# Fitting a minibinder to ribonuclease VapC

A tryptophan, with a phenylalanine beside it, offers a binder a broad aromatic surface on one helix of the bacterial ribonuclease VapC. Here a 73-residue helical minibinder is altered step by step against this target. All structures and binding effects are computed rather than measured, and they may be mistaken.

Target sequence: MIWVIDASVAVRWFLEDETDANADAVLRKVVEEPRLFAVPELFSFEVYAVLQRLHPEGFKAFRKGIIPILQGGILRHPMTERLAKRADKFVRKGLTGYDACYAALAEDLKGLWLTFDKRAHQRIGDNSISHLIAETMPPGWE

Starting binder: KKSKSDKKFDKLLKYYKKVNKKKTEEDISDAELFNELYKILAKRGDYDLAKKLFEFFQNDKEKFKEFVKEYLQ

Co-folded model of the target and the binder:
């Protein structure tokens, strides 16, 4: 199973007020089995922006915590015509363009988008595409 | 004096360094090569090849290396 992660998951690794046991479980698997994970290229920019806004050492958190993960063997998927076309239907369901890219990538890889974004998850309405990890780990997580 | 946020960050970095000590230079190089070749294939519209490359990278290091060798030559 391919897991697609987003900034909502990653920033919880660094923010004290956002600590979550399920987010920490994702971190462990990303570090230990990075080849099971994918992100769209926009992920790095989103995480950077959130960490710079919310973390007292935002650049340090990104440089020492996120950069090694980006280089650790996760797939960093480029924007392509195919991804944009798949994302268009998720925009039609009411997702933002950025969220639509996460959903589209999960669909294209036949994986699952792990997210804390309840609104996006509800608008998708399809448990084969996204999973709200605030409550549970996904099926087959292991 | 460090804040609680700084202490959590330091603990995370210590864990991450421990796990990364187990990775070889070849593992890091393979990850970079995979992502560069995947990007080339995906941007060309060679989605079936990009998917196959990803499957080999995930599941079969020897087939991944064979795929890369044949593709680059």
């Amino acid at each position: 199973m391919i897991w697609v992660i987003d900034a909502s998951v990653a920033v919880r690794w660094f923010l004290e007020d956002e600590t979550d046991a399920n987010a920490d479980a994702v971190l462990r698997k990303v570090v230990e089995e990075p080849r099971l994970f994918a992100v769209p290229e926009l992920f790095s920019f989103e995480v950077y922006a959130v960490l710079q806004r919310l973390h007292p050492e935002g650049f340090k958190a990104f440089r020492k915590g996120i950069i090694p993960i980006l280089q650790g063997g996760i797939l960093r998927h480029p924007m392509t015509e195919r991804l944009a076309k798949r994302a268009d239907k998720f925009v039609r369901k009411g997702l933002t363009g950025y969220d639509a890219c996460y959903a589209a990538l999960a669909e294209d890889l036949k994986g699952l988008w792990l997210t804390f974004d309840k609104r996006a998850h509800q608008r998708i309405g399809d448990n084969s595409i996204s999973h709200l990890i605030a409550e549970t780990m996904p099926p087959g997580w292991e | 004096k460090k804040s609680k946020s700084d202490k959590k960050f330091d603990k995370l970095l210590k864990y991450y360094k421990k796990v990364n000590k187990k990775k070889t230079e070849e593992d890091i190089s393979d990850a970079e090569l995979f992502n560069e070749l995947y990007k080339i294939l995906a941007k060309r519209g060679d989605y079936d090849l990009a998917k196959k490359l990803f499957e080999f990278f995930q599941n079969d290091k020897e087939k991944f290396k064979e795929f890369v060798k044949e593709y680059l030559q």

Substitutions always belong to the binder, and each step is made on, and compared with, the best design so far.

## Helix 1 beside the target's F14

Does F9L undermine what the starting design already does well? No, it is predicted to build on it, and L9 is kept. Leucine, in the binder's first helix, rests against the target's F14, K60 and A61 just as phenylalanine does. The smaller side chain may fit more easily, though the unchanged partners leave the gain unexplained.

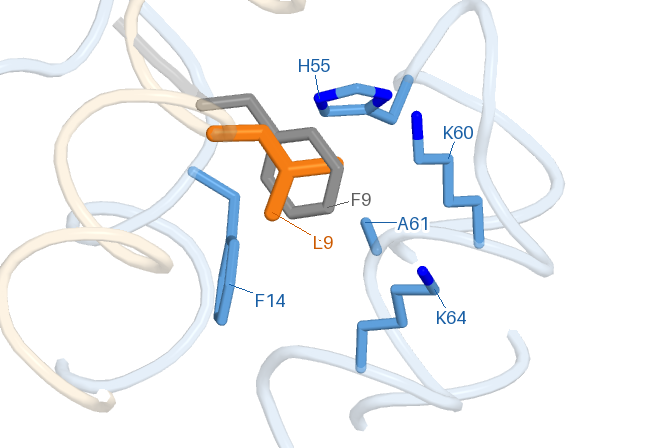
F9L beside target F14, K60 and A61, with the old side chain gray, the new one orange and target residues blue. Throughout, dashed lines are the polar contacts of just the one model drawn; some don't hold up in repeat predictions, and the text doesn't count them.

## The target's G73 to R76 stretch

Would D6L+L9F+N35F be expected to raise or lower binding? Lower it greatly, most likely. The variant finds no dependable placement on the target. Binder D6 sits uncomfortably near target E57, so removing its charge seems harmless, and F9 merely restores the starting residue. Suspicion falls on losing binder N35, which hydrogen bonds from helix 2 to the backbone of target I74 and R76, but this step does not isolate it.

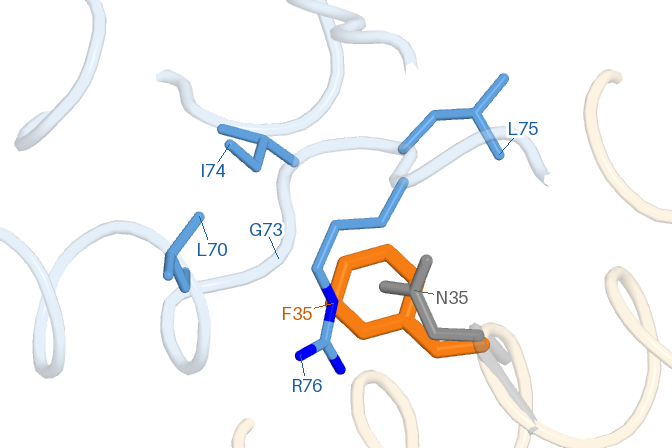
N35F near target I74, L75 and R76.

Could you tell me whether F57Q improves affinity? No, predicted affinity drops sharply. In helix 3, binder F57 lies against target R35 and G73, and its backbone hydrogen bonds to R35. Glutamine bonds to the G73 backbone but abandons R35, and neighboring binder Q58 loses its own bond to that arginine. An aromatic ring probably helps seat this part of the helix.

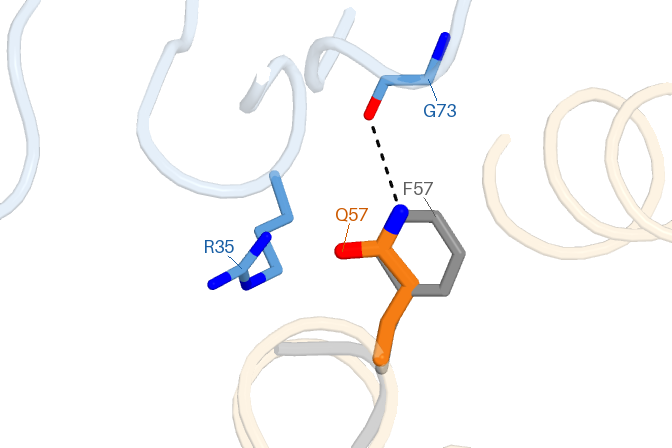
F57Q with target R35 and G73.

Does S3R+E32D+N35R undermine the best design so far? Yes, severely in the prediction, with no reliable complex emerging. Binder S3 only grazes the target, but binder E32 touches target Q71 and forms a salt bridge with R76. Aspartate may be too short for that bridge, while an arginine replacing binder N35 would bring positive charge toward target R76. Either could contribute.

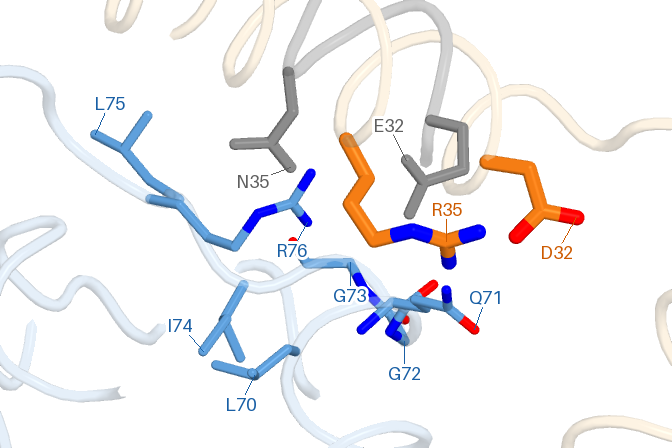
N35R and E32D near target Q71, I74 and R76.

Should N35L alone strengthen or weaken binding? Weaken it a great deal, most likely, and the binder's position becomes uncertain. Leucine is close to asparagine in size, but its side chain cannot hydrogen bond to the backbone of target I74 and R76. This suggests that the polar amide matters, and that filling the space is not enough.

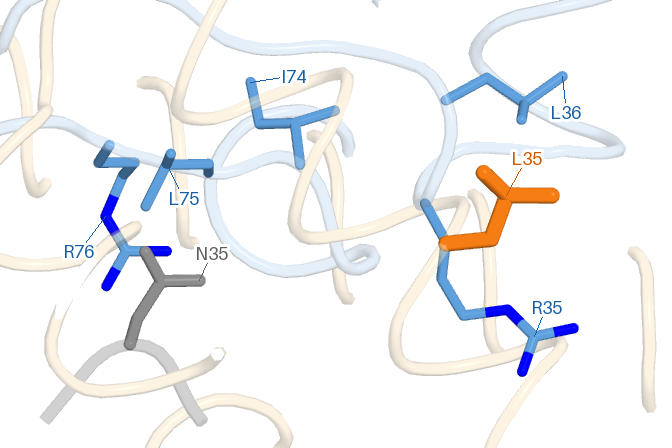
N35L near target I74, L75 and R76.

## Along the binder's first helix

Can you say whether S3M+K8Q+L9V+Q58V improves affinity? No, modelled affinity falls. Binder M3 gains packing against target F14, L51 and H55. However, binder K8 lies along target W13 and F14 and hydrogen bonds to T19 and the R12 backbone, whereas glutamine only brushes E16. Binder V9 trades leucine's partners for target K64, and V58 loses the bond to the target's R35 backbone. Together these losses appear to outweigh the new packing.

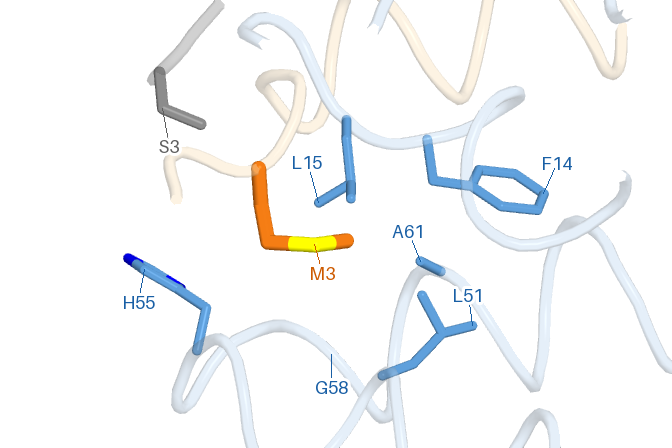
S3M with target F14, L51 and H55.

Does L13V+Y16V+F57Y undermine what the design does well? No, the prediction has it building on that, and all three are carried forward. Binder V13 still meets target K64. Binder V16 gives up tyrosine's broad packing and its bond to the target's G65 backbone, only skimming V31 and P68. Binder Y57 holds on to target R35 and adds a hydrogen bond to the G73 backbone, combining what phenylalanine and glutamine each offer. That is a plausible source of the gain, though it is not tested alone.

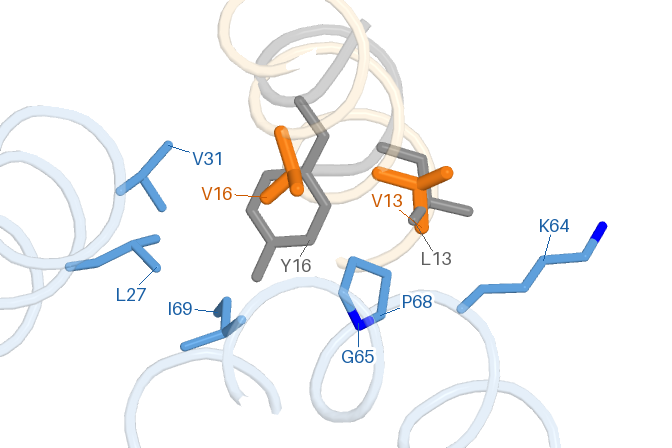
Y16V and L13V near target V31, K64, G65 and P68.

Is K4L+K8Q+L12Y+D30Q expected to raise or lower binding? Lower it substantially, in all likelihood. Binder L4 moves from target E16 to F14 and H55, Y12 adds target I69 and a bond to the G65 backbone, and Q30 hydrogen bonds to target R35. Yet glutamine at binder position 8 again surrenders lysine's packing and hydrogen bonds. That loss may be responsible, or tyrosine may be too bulky beside target W13 despite its extra contacts.

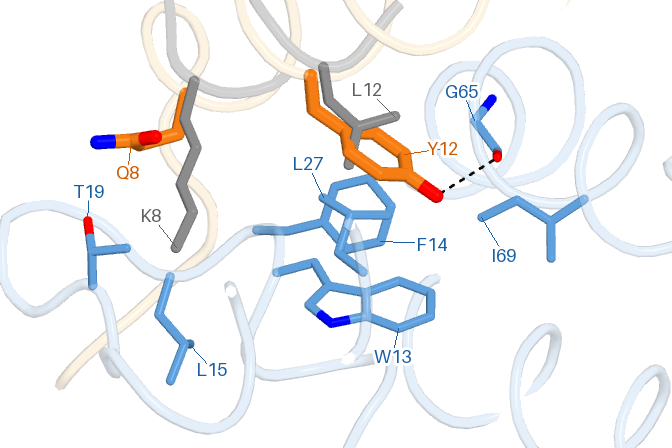
L12Y and K8Q near target W13, F14, T19 and G65.

## Helices 1 and 2, around the target's L75 and V31

I'd be obliged to know whether Y38E improves affinity. No, computed affinity drops steeply. Binder Y38 spreads from helix 2 across target L75, H77 and P78 and hydrogen bonds to H77. Glutamate keeps only L75, and the nearby salt bridge from binder K39 to target E41 disappears. A charged side chain seems a poor replacement for a ring on this largely nonpolar patch.

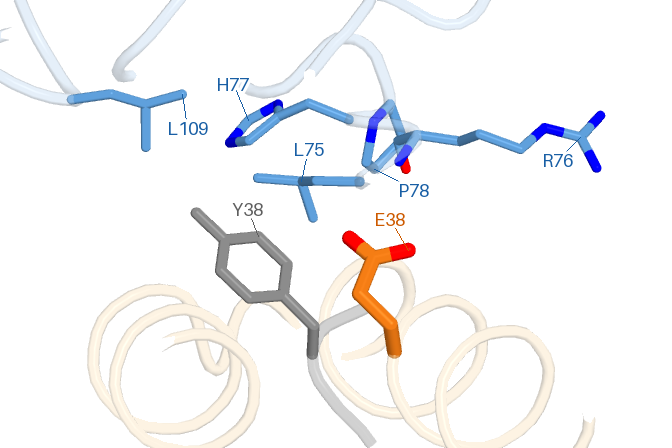
Y38E with target L75, H77 and P78.

Does K8E+D10Y+V19M undermine the best design so far? Yes, heavily according to the prediction, which cannot place the binder with confidence. Binder D10 has little contact with target K60, and V19 rests on target V31 and E32. K8E reverses the charge of a well-connected lysine near the target's acidic E16, making it the likeliest cause, though not a demonstrated one.

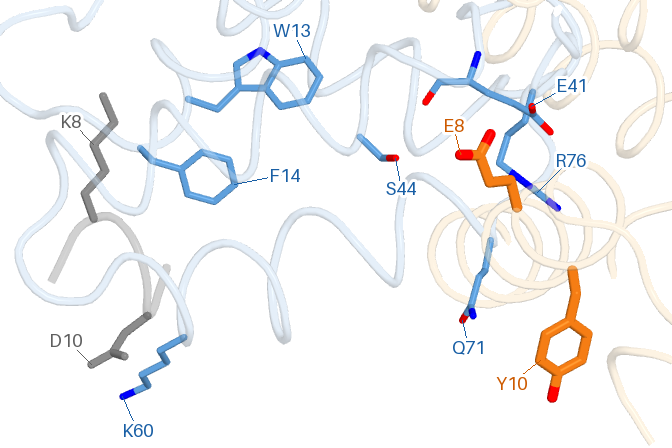
K8E and D10Y, shown with target residues including W13, F14 and K60.

Would N35Q+K43W+Y47S be expected to raise or lower binding? Lower it markedly, most likely. Binder Q35 retains the bond to the target's I74 backbone but loses R76, so a longer amide does not reproduce asparagine's fit. Binder W43 loses lysine's contact with target P78, and S47, in helix 3, loses tyrosine's packing on target T80 and R82. The cost may be shared.

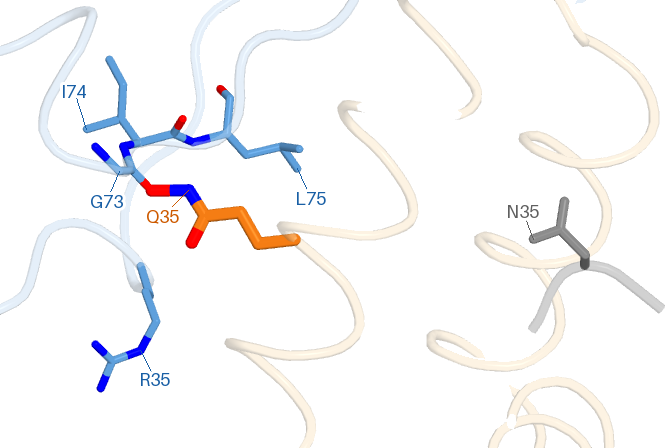
N35Q near target G73, I74 and L75.

Could you tell me whether F34D improves affinity? No, predicted affinity plunges, and no trustworthy binding arrangement remains. Binder F34 presses against target L75. Aspartate removes that hydrophobic contact and would place a charge against a leucine, which probably explains the result.

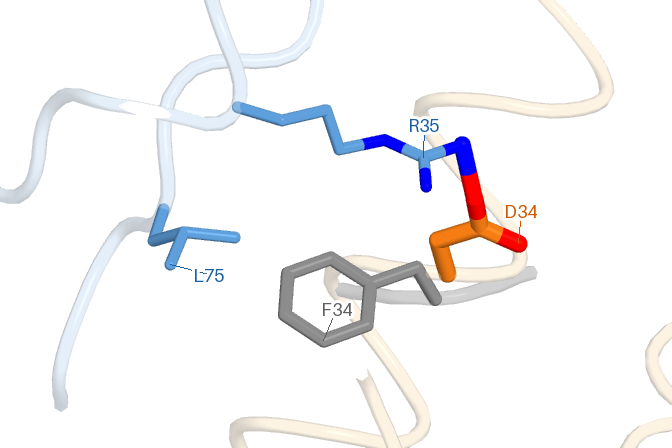
F34D with target R35 and L75.

Does V16P undermine what the design does well? Yes, it is predicted to do great damage, leaving the docking unresolved. Binder V16 makes only light contact with target V31 and P68, so lost packing explains little. Proline lacks the backbone NH needed for helical hydrogen bonding, and at this point it may bend helix 1 out of alignment.

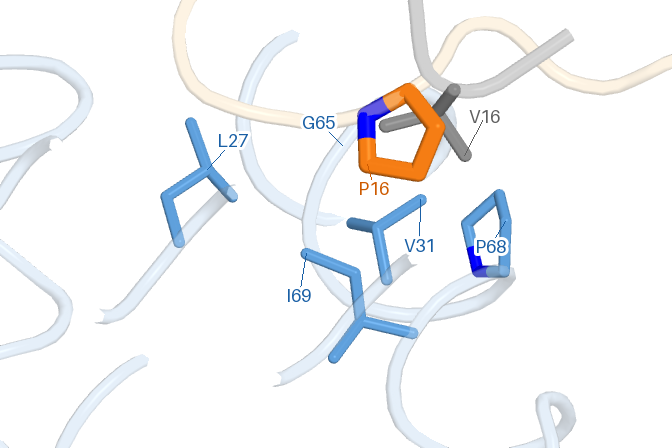
V16P near target V31, P68 and I69.

## Helices 1 and 3, around the target's W13 and L109

Should L12T+E32I+K51H+E70K strengthen or weaken binding? Strengthen it, most likely, and all four are kept. Binder T12 preserves leucine's packing on target W13, F14 and L27, lets go of G65 and adds a hydrogen bond to the W13 backbone. Binder H51 bonds to target D108 and packs against D108 and L109, where lysine has no lasting contact. Binder positions 32 and 70 have no stable target partner before or after. Binder K8 also exchanges its hydrogen bonds for one from its backbone to target E16. T12 and H51 look like the contributors, but neither is isolated.

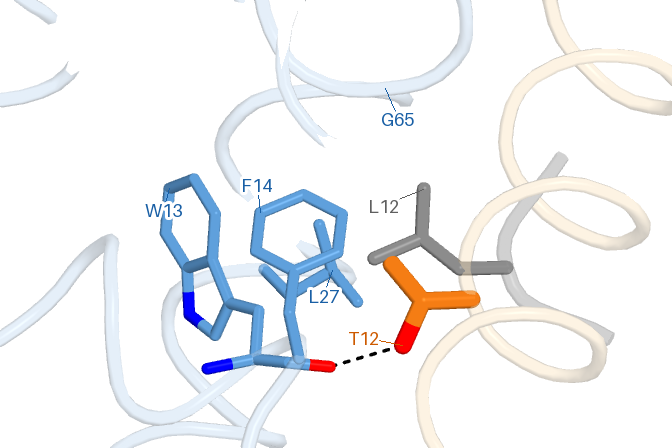
L12T with target W13, F14, L27 and G65.

Can you say whether K7N improves affinity? No, modelled affinity is about steady, and K7 stays. Both side chains only graze target E16, so this helix 1 position seems to contribute little. Binder S5 loses a backbone hydrogen bond to target H55 without evident cost.

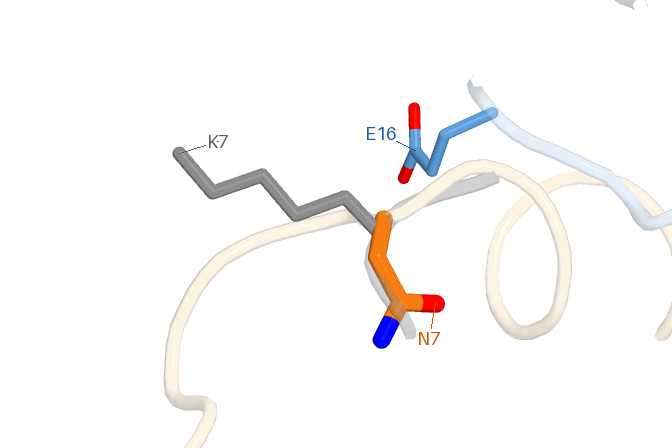
K7N beside target E16.

Does D10E+A42E+D48E+F54W undermine the best design so far? Yes, it is predicted to weaken binding. Binder E10 keeps the salt bridge to target K60, and position 48 has little contact either way. Binder W54 retains target I2, L75 and L109, adding A38 and a bond to the R35 backbone. Binder E42 packs on target H77 and P78 but approaches the like charge of D108. Meanwhile, binder Y38 loses its bond to target H77, and D30 its bridge to target R35. Repulsion or crowding could be the cause.

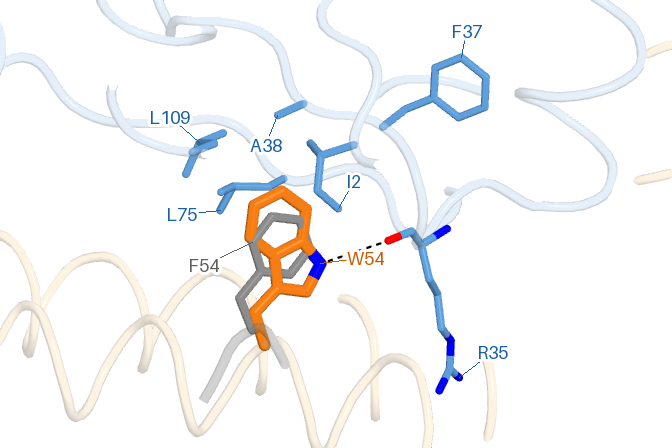
F54W with target I2, R35, A38, L75 and L109.

Is L9P+D10W+V19M+K43R expected to raise or lower binding? Neither: it would likely leave binding about the same, so it is not adopted. Binder P9 packs on target F14, H55 and A61, and W10 trades the salt bridge for packing on target E57 and K60. Binder M19 keeps valine's partners, while R43 still meets target P78 and adds a bridge to E41. Gains and losses may cancel. Proline is tolerated in this combination, perhaps because it lies nearer the start of the helix than position 16.

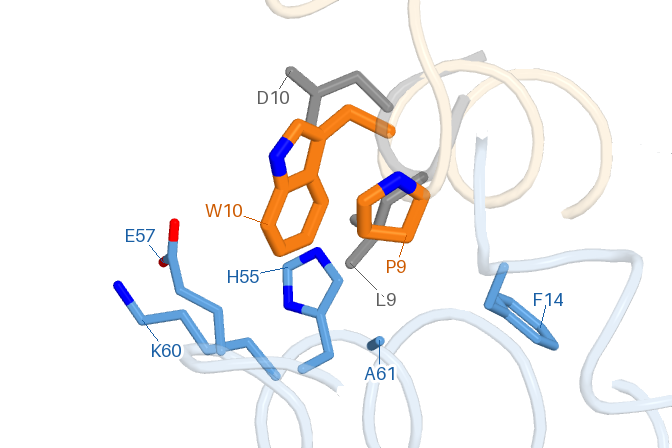
L9P and D10W near target F14, H55, E57, K60 and A61.

## What VapC wants from a binder

The best design overall carries F9L+L12T+L13V+Y16V+E32I+K51H+F57Y+E70K. It is predicted to bind far better than the starting design, with a confidently modelled interface.

Final binder: KKSKSDKKLDKTVKYVKKVNKKKTEEDISDAILFNELYKILAKRGDYDLAHKLFEFYQNDKEKFKEFVKKYLQ

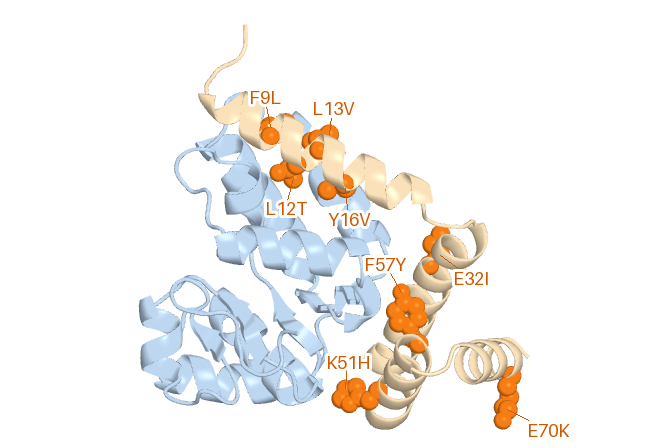
The final complex, with the target pale blue, the binder pale orange and side chains that differ from the start as orange spheres.

The predictions favor a binder that covers the nonpolar patch around target L75 and hydrogen bonds to the backbone beside it. Single substitutions give the clearest evidence, supporting aromatic rings at binder positions 34, 38 and 57 and the short amide of N35. At position 57, tyrosine can engage both target R35 and G73.

Around target W13 and F14, the predictions prefer leucine to phenylalanine at binder position 9. Evidence from combined substitutions also favors the long, positive K8, a compact T12 and valines at 13 and 16. On helix 3, it supports H51 facing target D108 and keeping F54 against target L75 and L109.

The changes to avoid, on these predictions, are acidic residues at binder positions 34 and 38, replacing N35, losing the ring at 57 and proline at 16. Replacing K8 or placing an acid at 42, near target D108, also looks risky, though neither is tested alone.